The binder covered a patch of helices and loops on a helix-turn-helix transcriptional regulator from Staphylococcaceae, where hydrophobic side chains lay among charged ones near the N-terminus. All structures and binding effects described here were model predictions, and experiments might show otherwise.

Target sequence: MTELTLKEWRSRRNLTQPELAKRVGISPSTYNIWENNPEIIKPKDAFKIAKALMVSIDEIIFLKEESYFKYVLVEDKEKVAT

Starting antibody Fv: VH: EVQLVESGGGLVQPGKSLKLSCEASGFDFEVFTMHWVRQAPGRGLESVAYITGNGESTKYADAVKGRFTVSRDNAKNLLFLQMNILKSEDTAMYYCARSLRGFRYWGQGTMVTVSS VL: DIQMTQSPSSLPASLGDRVTINCQASQDIGNRLNWYQQKPGKAPKLLIYYNEPVDDGVPSRFSGSGSGRDSSFTISSLESEDIGSYYCQQTYDSPYTFGPGTKLEIK

This is the structural model for those sequences.
């Protein structure tokens, strides 16, 4: 299984930050902040990004530093709160 | 609510084929890697195959490589396992499971018995 | 493929005991080790992800630890509902292999 950062997946899909932001439904500046600080991304938004990149959520590395460990996206029960 | 329901199990003779299905609901199926895991009666768990959300990446256990094919239909929320050239050692309960931070959701399984 | 072993294969224990199950990988897997509980006739249930209990429904008496090749699962005070089989699973490299299991029984 290929696991890549947001930047690496976006590059592999040949998308600019504004193009991916449009697919997700957010501003380019918001996407830029998220790509550089993926730990702040809420689970509902992470699923939208995975869908826009056409990958599984577990293929995306959401940690920004070398200390990659158990802190990837936390909530797989992103049931929409009603 | 996340739900996974396997079907298609049964009794088959060695050398025959069988196709299992797993119907998913309650989540956005296309963004999750899905797994097949089996358990022979009285035995442990064994990973069989997985397929990523868009279907671009698949992997198989050595014991089933070349005989089993995993696939998915994201429009219908279905995961499949085509099992060809079945052997007695393929007798097991077959589960589908959803992968994100471990296998948190499992179906109840469908039993496959391969016997002459 | 990364091979997993577990010890012991069968573990009789008394209520209130501290129970420890060990798991070894054939190579360094960091902390990418999960633990599952399985009751007879049921699908497995994820208890421990990367050495931490998952949030929902896992009693505080369950814990995991380890790094490298060696990991362990501990029940601090055994309760009757803890009877069942326990499996470790590595997710460092695919295929994600399981240990052979440990059957926990009341003696």
């Amino acid at each position: 299984m290929t696991e890549l950062t947001l930047k690496e997946w976006r590059s592999r899909r040949n998308l600019t930050q504004p193009e991916l932001a449009k697919r997700v439904g957010i501003s380019p500046s918001t996407y830029n902040i998220w790509e550089n600080n993926p730990e702040i991304i809420k689970p509902k938004d992470a699923f939208k990004i995975a869908k826009a990149l056409m990958v599984s959520i577990d293929e995306i590395i959401f940690l920004k530093e070398e200390s990659y460990f158990k802190y990837v996206l936390v909530e797989d029960k992103e049931k929409v709160a009603t | 609510e996340v739900q996974l329901v396997e079907s298609g199990g049964g009794l088959v003779q060695p050398g025959k084929s069988l196709k299992l299905s797993c119907e998913a609901s309650g989540f956005d199926f296309e963004v999750f890697t899905m797994h097949w895991v089996r358990q022979a009666p009285g035995r442990g768990l064994e990973s069989v195959a997985y397929i990523t959300g868009n279907g671009e990446s698949t992997k198989y256990a050595d014991a089933v490589k070349g005989r089993f094919t995993v696939s998915r239909d994201n429009a219908k929320n279905l995961l499949f396992l085509q099992m060809n050239i079945l052997k007695s050692e393929d007798t097991a309960m077959y589960y589908c499971a959803r992968s994100l931070r471990g296998f948190r959701y499992w179906g109840q399984g469908t039993m496959v018995t391969v016997s002459s | 493929d990364i091979q997993m072993t577990q010890s012991p294969s069968s573990l009789p224990a008394s209520l209130g005991d501290r129970v420890t199950i060990n798991c070894q990988a054939s190579q360094d897997i960091g902390n990418r080790l999960n633990w599952y509980q399985q009751k007879p006739g049921k699908a497995p249930k994820l208890l421990i992800y990367y050495n931490e209990p998952v949030d929902d429904g896992v009693p505080s008496r369950f814990s995991g630890s380890g790094s490298g090749r060696d990991s362990s699962f501990t029940i601090s005070s055994l309760e009757s509902e803890d009877i069942g089989s326990y499996y470790c699973q590595q997710t460092y490299d695919s295929p994600y292999t399981f240990g052979p299991g440990t059957k926990l029984e009341i003696k």

Numbering was sequential along each chain. Binder residues are marked heavy or light, and unmarked residues belong to the target. Each mutant was compared with the reference, the best design so far.

The first mutant was heavy F32G + T33I + light Y50L. Heavy Phe32 had rested against Phe47 and Ile57, heavy Thr33 had touched Met1 and hydrogen-bonded to Ser56 and Asp58, and light Tyr50 had lacked a steady partner. The changes appeared to compromise predicted binding severely. No reliable pose emerged, plausibly because an aromatic ring and a bonding hydroxyl vanished together.

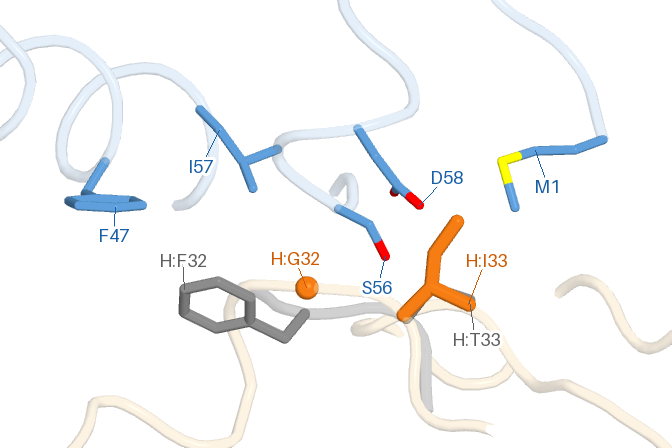
Heavy T33I + F32G on the reference pose near Met1, Phe47 and Asp58, with old side chains gray, new ones orange and target residues blue. In every panel, a dashed line is a polar contact in that particular model; the description keeps to bonds found in a majority of the models.

In heavy N54G + Y105I + light L33V, heavy Asn54 had hydrogen-bonded to the Met54 backbone, heavy Tyr105 had grazed Asp76, and light Leu33 had made no lasting contact. Predicted affinity was higher, and this mutant became the reference. The pose shifted: heavy Gly54 only skimmed the target and heavy Phe32 left Ile57, but heavy Arg101 paired with Glu66 and heavy Arg104 met Leu73. Glycine's flexibility may have allowed this resettling.

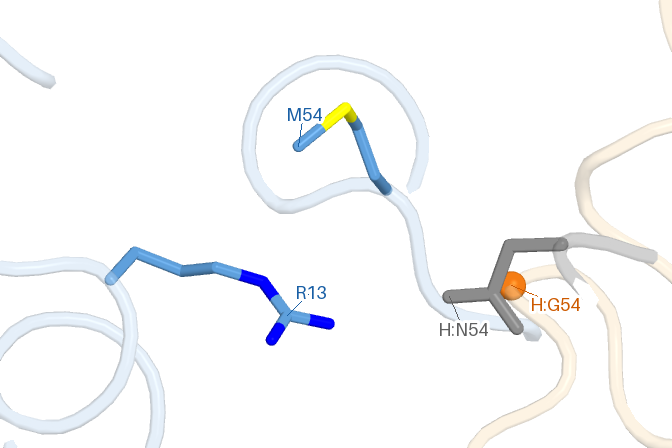
Heavy N54G beside Arg13 and Met54.

Heavy E30Y + T33A replaced a glutamate salt-bridged to Lys51 and the threonine bonded to Ser56 and Asp58. The pair rendered the binder far less potent in the model. No pose was dependable, and the loss of either polar interaction could have been responsible.

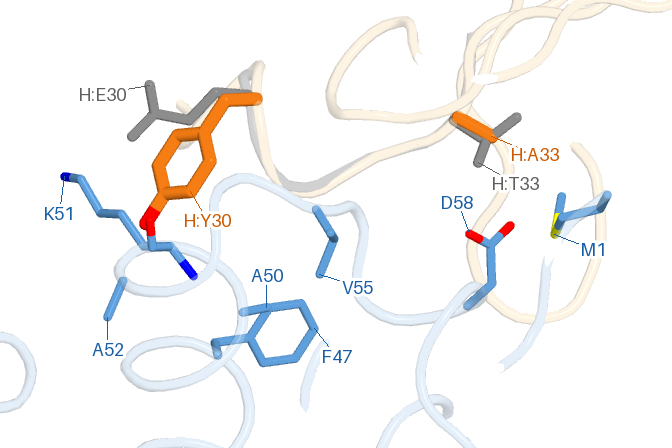
Heavy E30Y + T33A on the reference pose near Lys51 and Asp58.

Heavy T52Y + E56I + L100M altered a threonine contacting Met1 and Glu59, a glutamate engaging Trp9, Arg12 and Arg13, and a leucine against Ile57 and Val72. Set against the reference, the mutant was a much weaker predicted binder. It could not be placed reliably, perhaps because isoleucine could not pair with the arginines or tyrosine crowded the site.

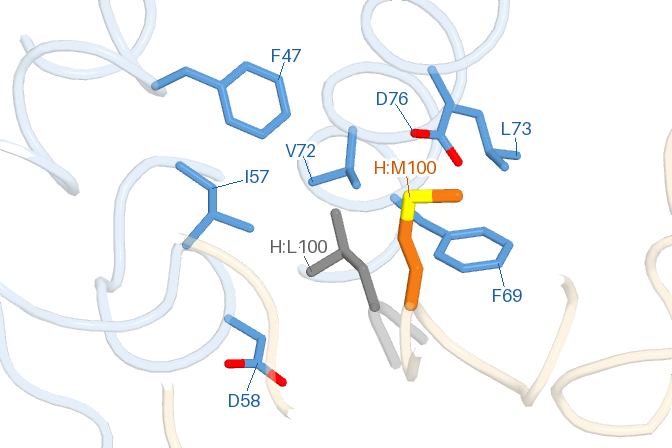
Heavy L100M near Phe47, Ile57 and Val72.

In heavy R104D + light Y92K, the arginine had lain against Leu73 and paired with Asp76, while the tyrosine had no steady partner. The changes appeared to boost predicted binding and were carried forward. Neither new residue held a contact, and in the shifted pose heavy Leu100 loosened from Ile57 and heavy Arg101 lost Glu66. The contacts did not explain the gain.

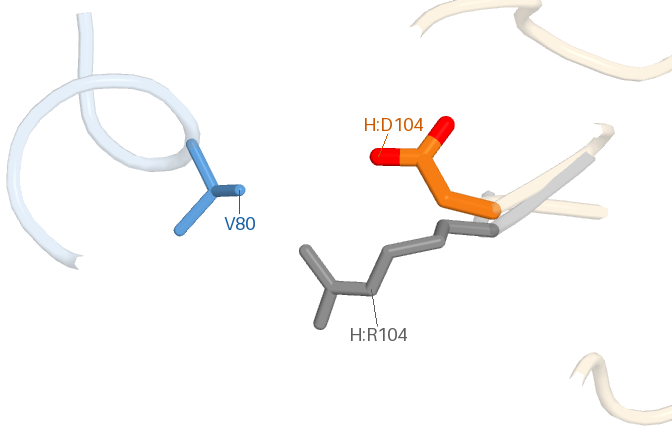
Heavy R104D near Val80, with the earlier binder laid onto the new pose.

Heavy R98E + L100F + light R32I changed residues with only glancing contacts: heavy Arg98 with Val80, heavy Leu100 around Phe47 and Ile57, and light Arg32 with Tyr68. Computed affinity was lower. The binder moved, and heavy Phe100 nestled against Phe47, Ile57, Leu73, Val74 and Lys77, while the other new residues touched little or nothing. Removing the arginines may have outweighed the added packing.

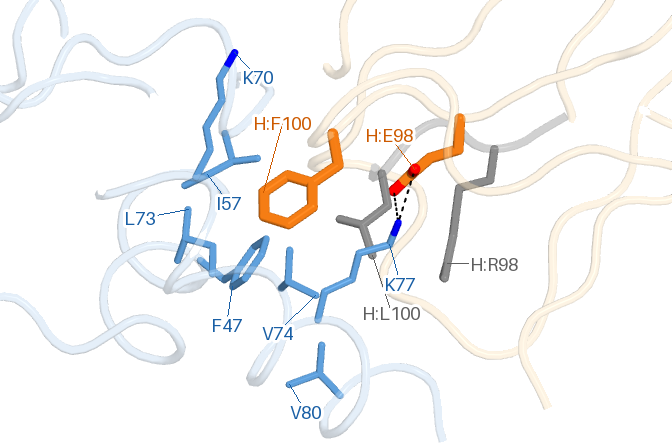
Heavy R98E + L100F near Phe47, Ile57, Lys77 and Val80.

In heavy F32L + G53M + L100I, the phenylalanine had leaned on Phe47, the glycine backbone had bonded to Ser56, and the leucine had been loosely engaged. The changes left the binder far less potent by prediction. No clear pose remained, possibly because methionine needed room that the close approach to Ser56 did not offer.

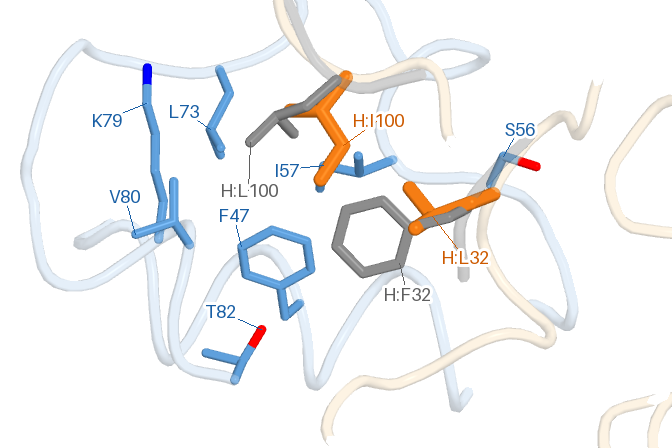
Heavy F32L + L100I on the reference pose near Phe47 and Ile57.

Heavy D28Y + G54A + R101W enlarged residues that had brushed Lys51, Met54 and Leu73, respectively. This mutant was a weaker modelled binder than the reference. The tyrosine engaged Phe47 and Lys51, the alanine Met54, and the tryptophan Asp58, Phe62, Glu65 and Tyr68. However, the pose shifted, separating heavy Thr52 from Met1 and heavy Glu56 from Trp9 and Arg12, which probably offset those gains.

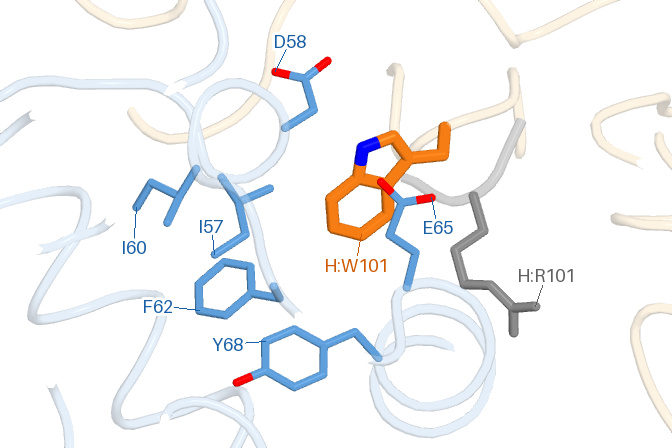
Heavy R101W near Phe62 and Tyr68, with the earlier binder laid onto the new pose.

In heavy T58I + L100Y + light P95L, only heavy Leu100 had reached the target, grazing Phe47, Ile57, Leu73 and Val80. The changes appeared to strengthen predicted binding, giving a new reference. Heavy Tyr100 settled against Phe47, Ile57 and Val80, and heavy Ser57 gained contact with Met1 and a hydrogen bond to Thr2. The ring probably filled the hydrophobic patch better, although the other changes, still without steady contacts, may have helped indirectly.

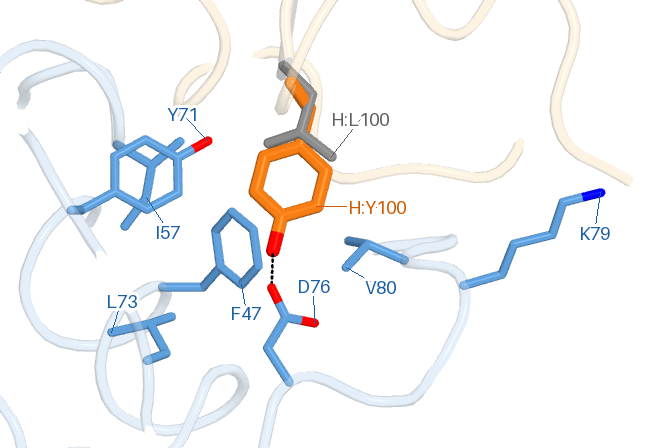
Heavy L100Y among Phe47, Ile57 and Val80.

In heavy T52I + R98K + light N31A, the threonine had contacted Met1 and Glu59, the arginine had bonded to the Val80 backbone, and the asparagine had brushed Phe69. Predicted affinity was far lower. The isoleucine kept only Glu59, and the lysine and alanine held nothing. Light Arg32 gained Glu65 in an altered pose, but heavy Glu56 lost Trp9 and Arg12 and heavy Ser57 lost Met1, suggesting that CDR-H2 had been unseated.

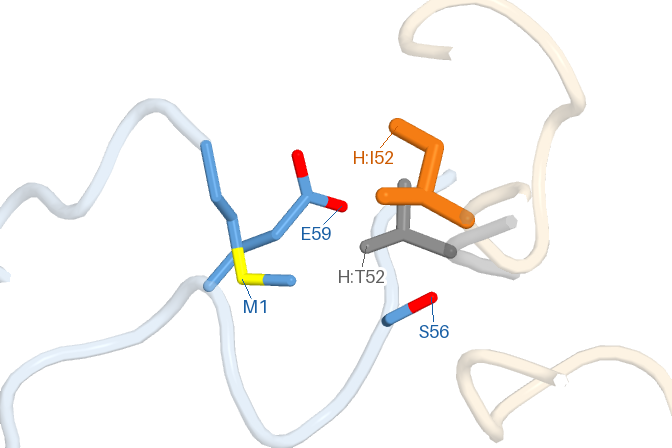
Heavy T52I near Met1, Ser56 and Glu59.

Heavy D28W + S99R replaced an aspartate paired with Lys51 and backbone-bonded to Thr82, and a serine grazing Asp58. The pair rendered the binder less potent in the model. The tryptophan lay against Phe47, Lys48 and Lys51, while the arginine touched Met1 and paired with Asp58. These gains apparently did not repay the aspartate's lost bonds.

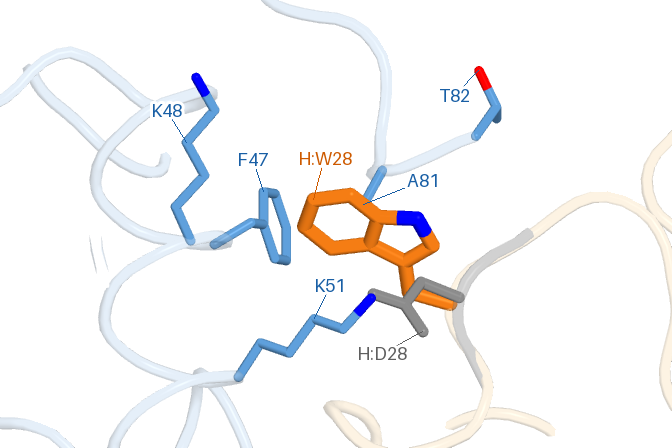
Heavy D28W near Phe47, Lys51 and Thr82.

In heavy Y100S + light R32Y, the tyrosine had covered Phe47, Ile57 and Val80, and the arginine had rested on Tyr68. Against the reference, this was a far weaker predicted binder. No trustworthy pose was found, and serine was probably too small and polar for that hydrophobic patch.

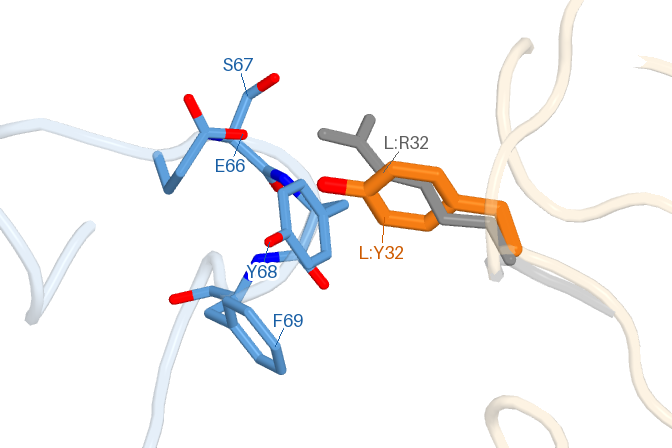
Light R32Y on the reference pose near Tyr68 and Phe69.

Heavy G53D + E56L + Y100H changed the glycine bonded to Ser56, the glutamate bridging Arg12 and Arg13, and the tyrosine on the hydrophobic patch. The combination appeared to compromise computed binding greatly. Without a reliable pose, crowding, lost charge pairing and poorer packing all remained possible causes.

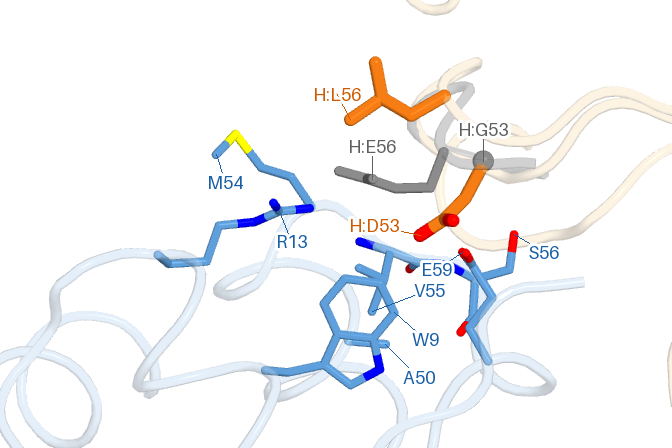
Heavy G53D + E56L on the reference pose near Trp9, Arg13 and Ser56.

In heavy F27Y + G53S + S57A, the phenylalanine had touched Ala81, the glycine Ser56, and the serine Met1 and Thr2. Modelled affinity was much lower. The pose shifted, and heavy Ser53 added hydrogen bonds to the Val55 and Ser56 backbones, but the tyrosine and alanine disengaged. Heavy Glu56 also lost Trp9 and Arg12, and heavy Tyr100 lost Val80, so the wider losses likely exceeded the local gain.

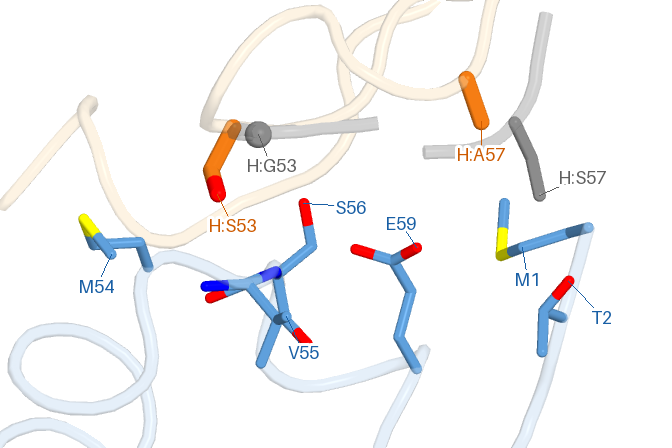
Heavy G53S + S57A near Met1, Thr2 and Ser56.

Heavy D28E + S57N + Y100L altered the aspartate at Lys51 and Thr82, the serine at Met1 and Thr2, and the tyrosine at Phe47, Ile57 and Val80. The changes made the binder less potent by prediction. The glutamate kept only Lys51, the asparagine held Met1 and Thr2 and added Glu59, and the leucine lay against Leu73 alone. Uncovering the hydrophobic patch was a plausible cost.

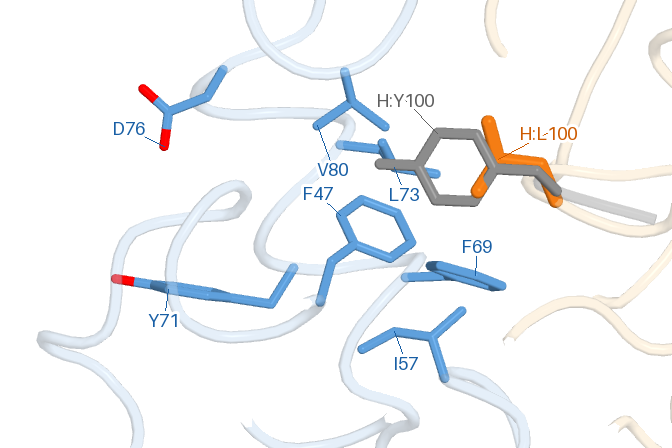
Heavy Y100L near Phe47, Ile57 and Leu73.

The best design overall carried heavy N54G + T58I + L100Y + R104D + Y105I and light L33V + Y92K + P95L. Its interface was modelled confidently, and it was predicted to bind far better than the starting Fv.

Final sequence: VH: EVQLVESGGGLVQPGKSLKLSCEASGFDFEVFTMHWVRQAPGRGLESVAYITGGGESIKYADAVKGRFTVSRDNAKNLLFLQMNILKSEDTAMYYCARSYRGFDIWGQGTMVTVSS VL: DIQMTQSPSSLPASLGDRVTINCQASQDIGNRVNWYQQKPGKAPKLLIYYNEPVDDGVPSRFSGSGSGRDSSFTISSLESEDIGSYYCQQTKDSLYTFGPGTKLEIK

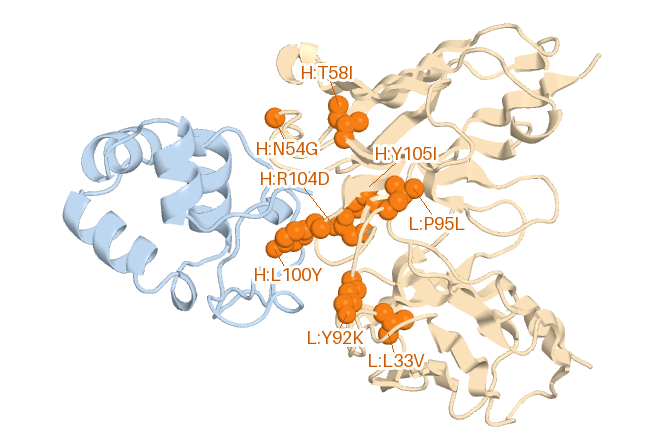
The final complex, with the target pale blue, the binder pale orange and changed side chains as orange spheres.

Because changes always came in groups, preferences at single positions remained inferences. The predictions favored an interface carried by the heavy chain, with heavy Val31, Phe32 and Tyr100 supplying hydrophobic and aromatic cover around the target's Phe47, Ile57 and Val80. They favored acidic side chains at heavy 28, facing Lys51, and heavy 56, facing Arg12 and Arg13. Small hydroxyl-bearing residues at heavy 33, 52 and 57 suited the surface formed by Met1, Thr2, Ser56, Asp58 and Glu59, supported by glycine at heavy 53 and arginine at heavy 98. The predictions disfavored combinations that enlarged heavy Gly53, shrank heavy Tyr100, removed those acidic partners, or gained bulky contacts while pulling CDR-H2 away from Met1, Trp9 and Arg12.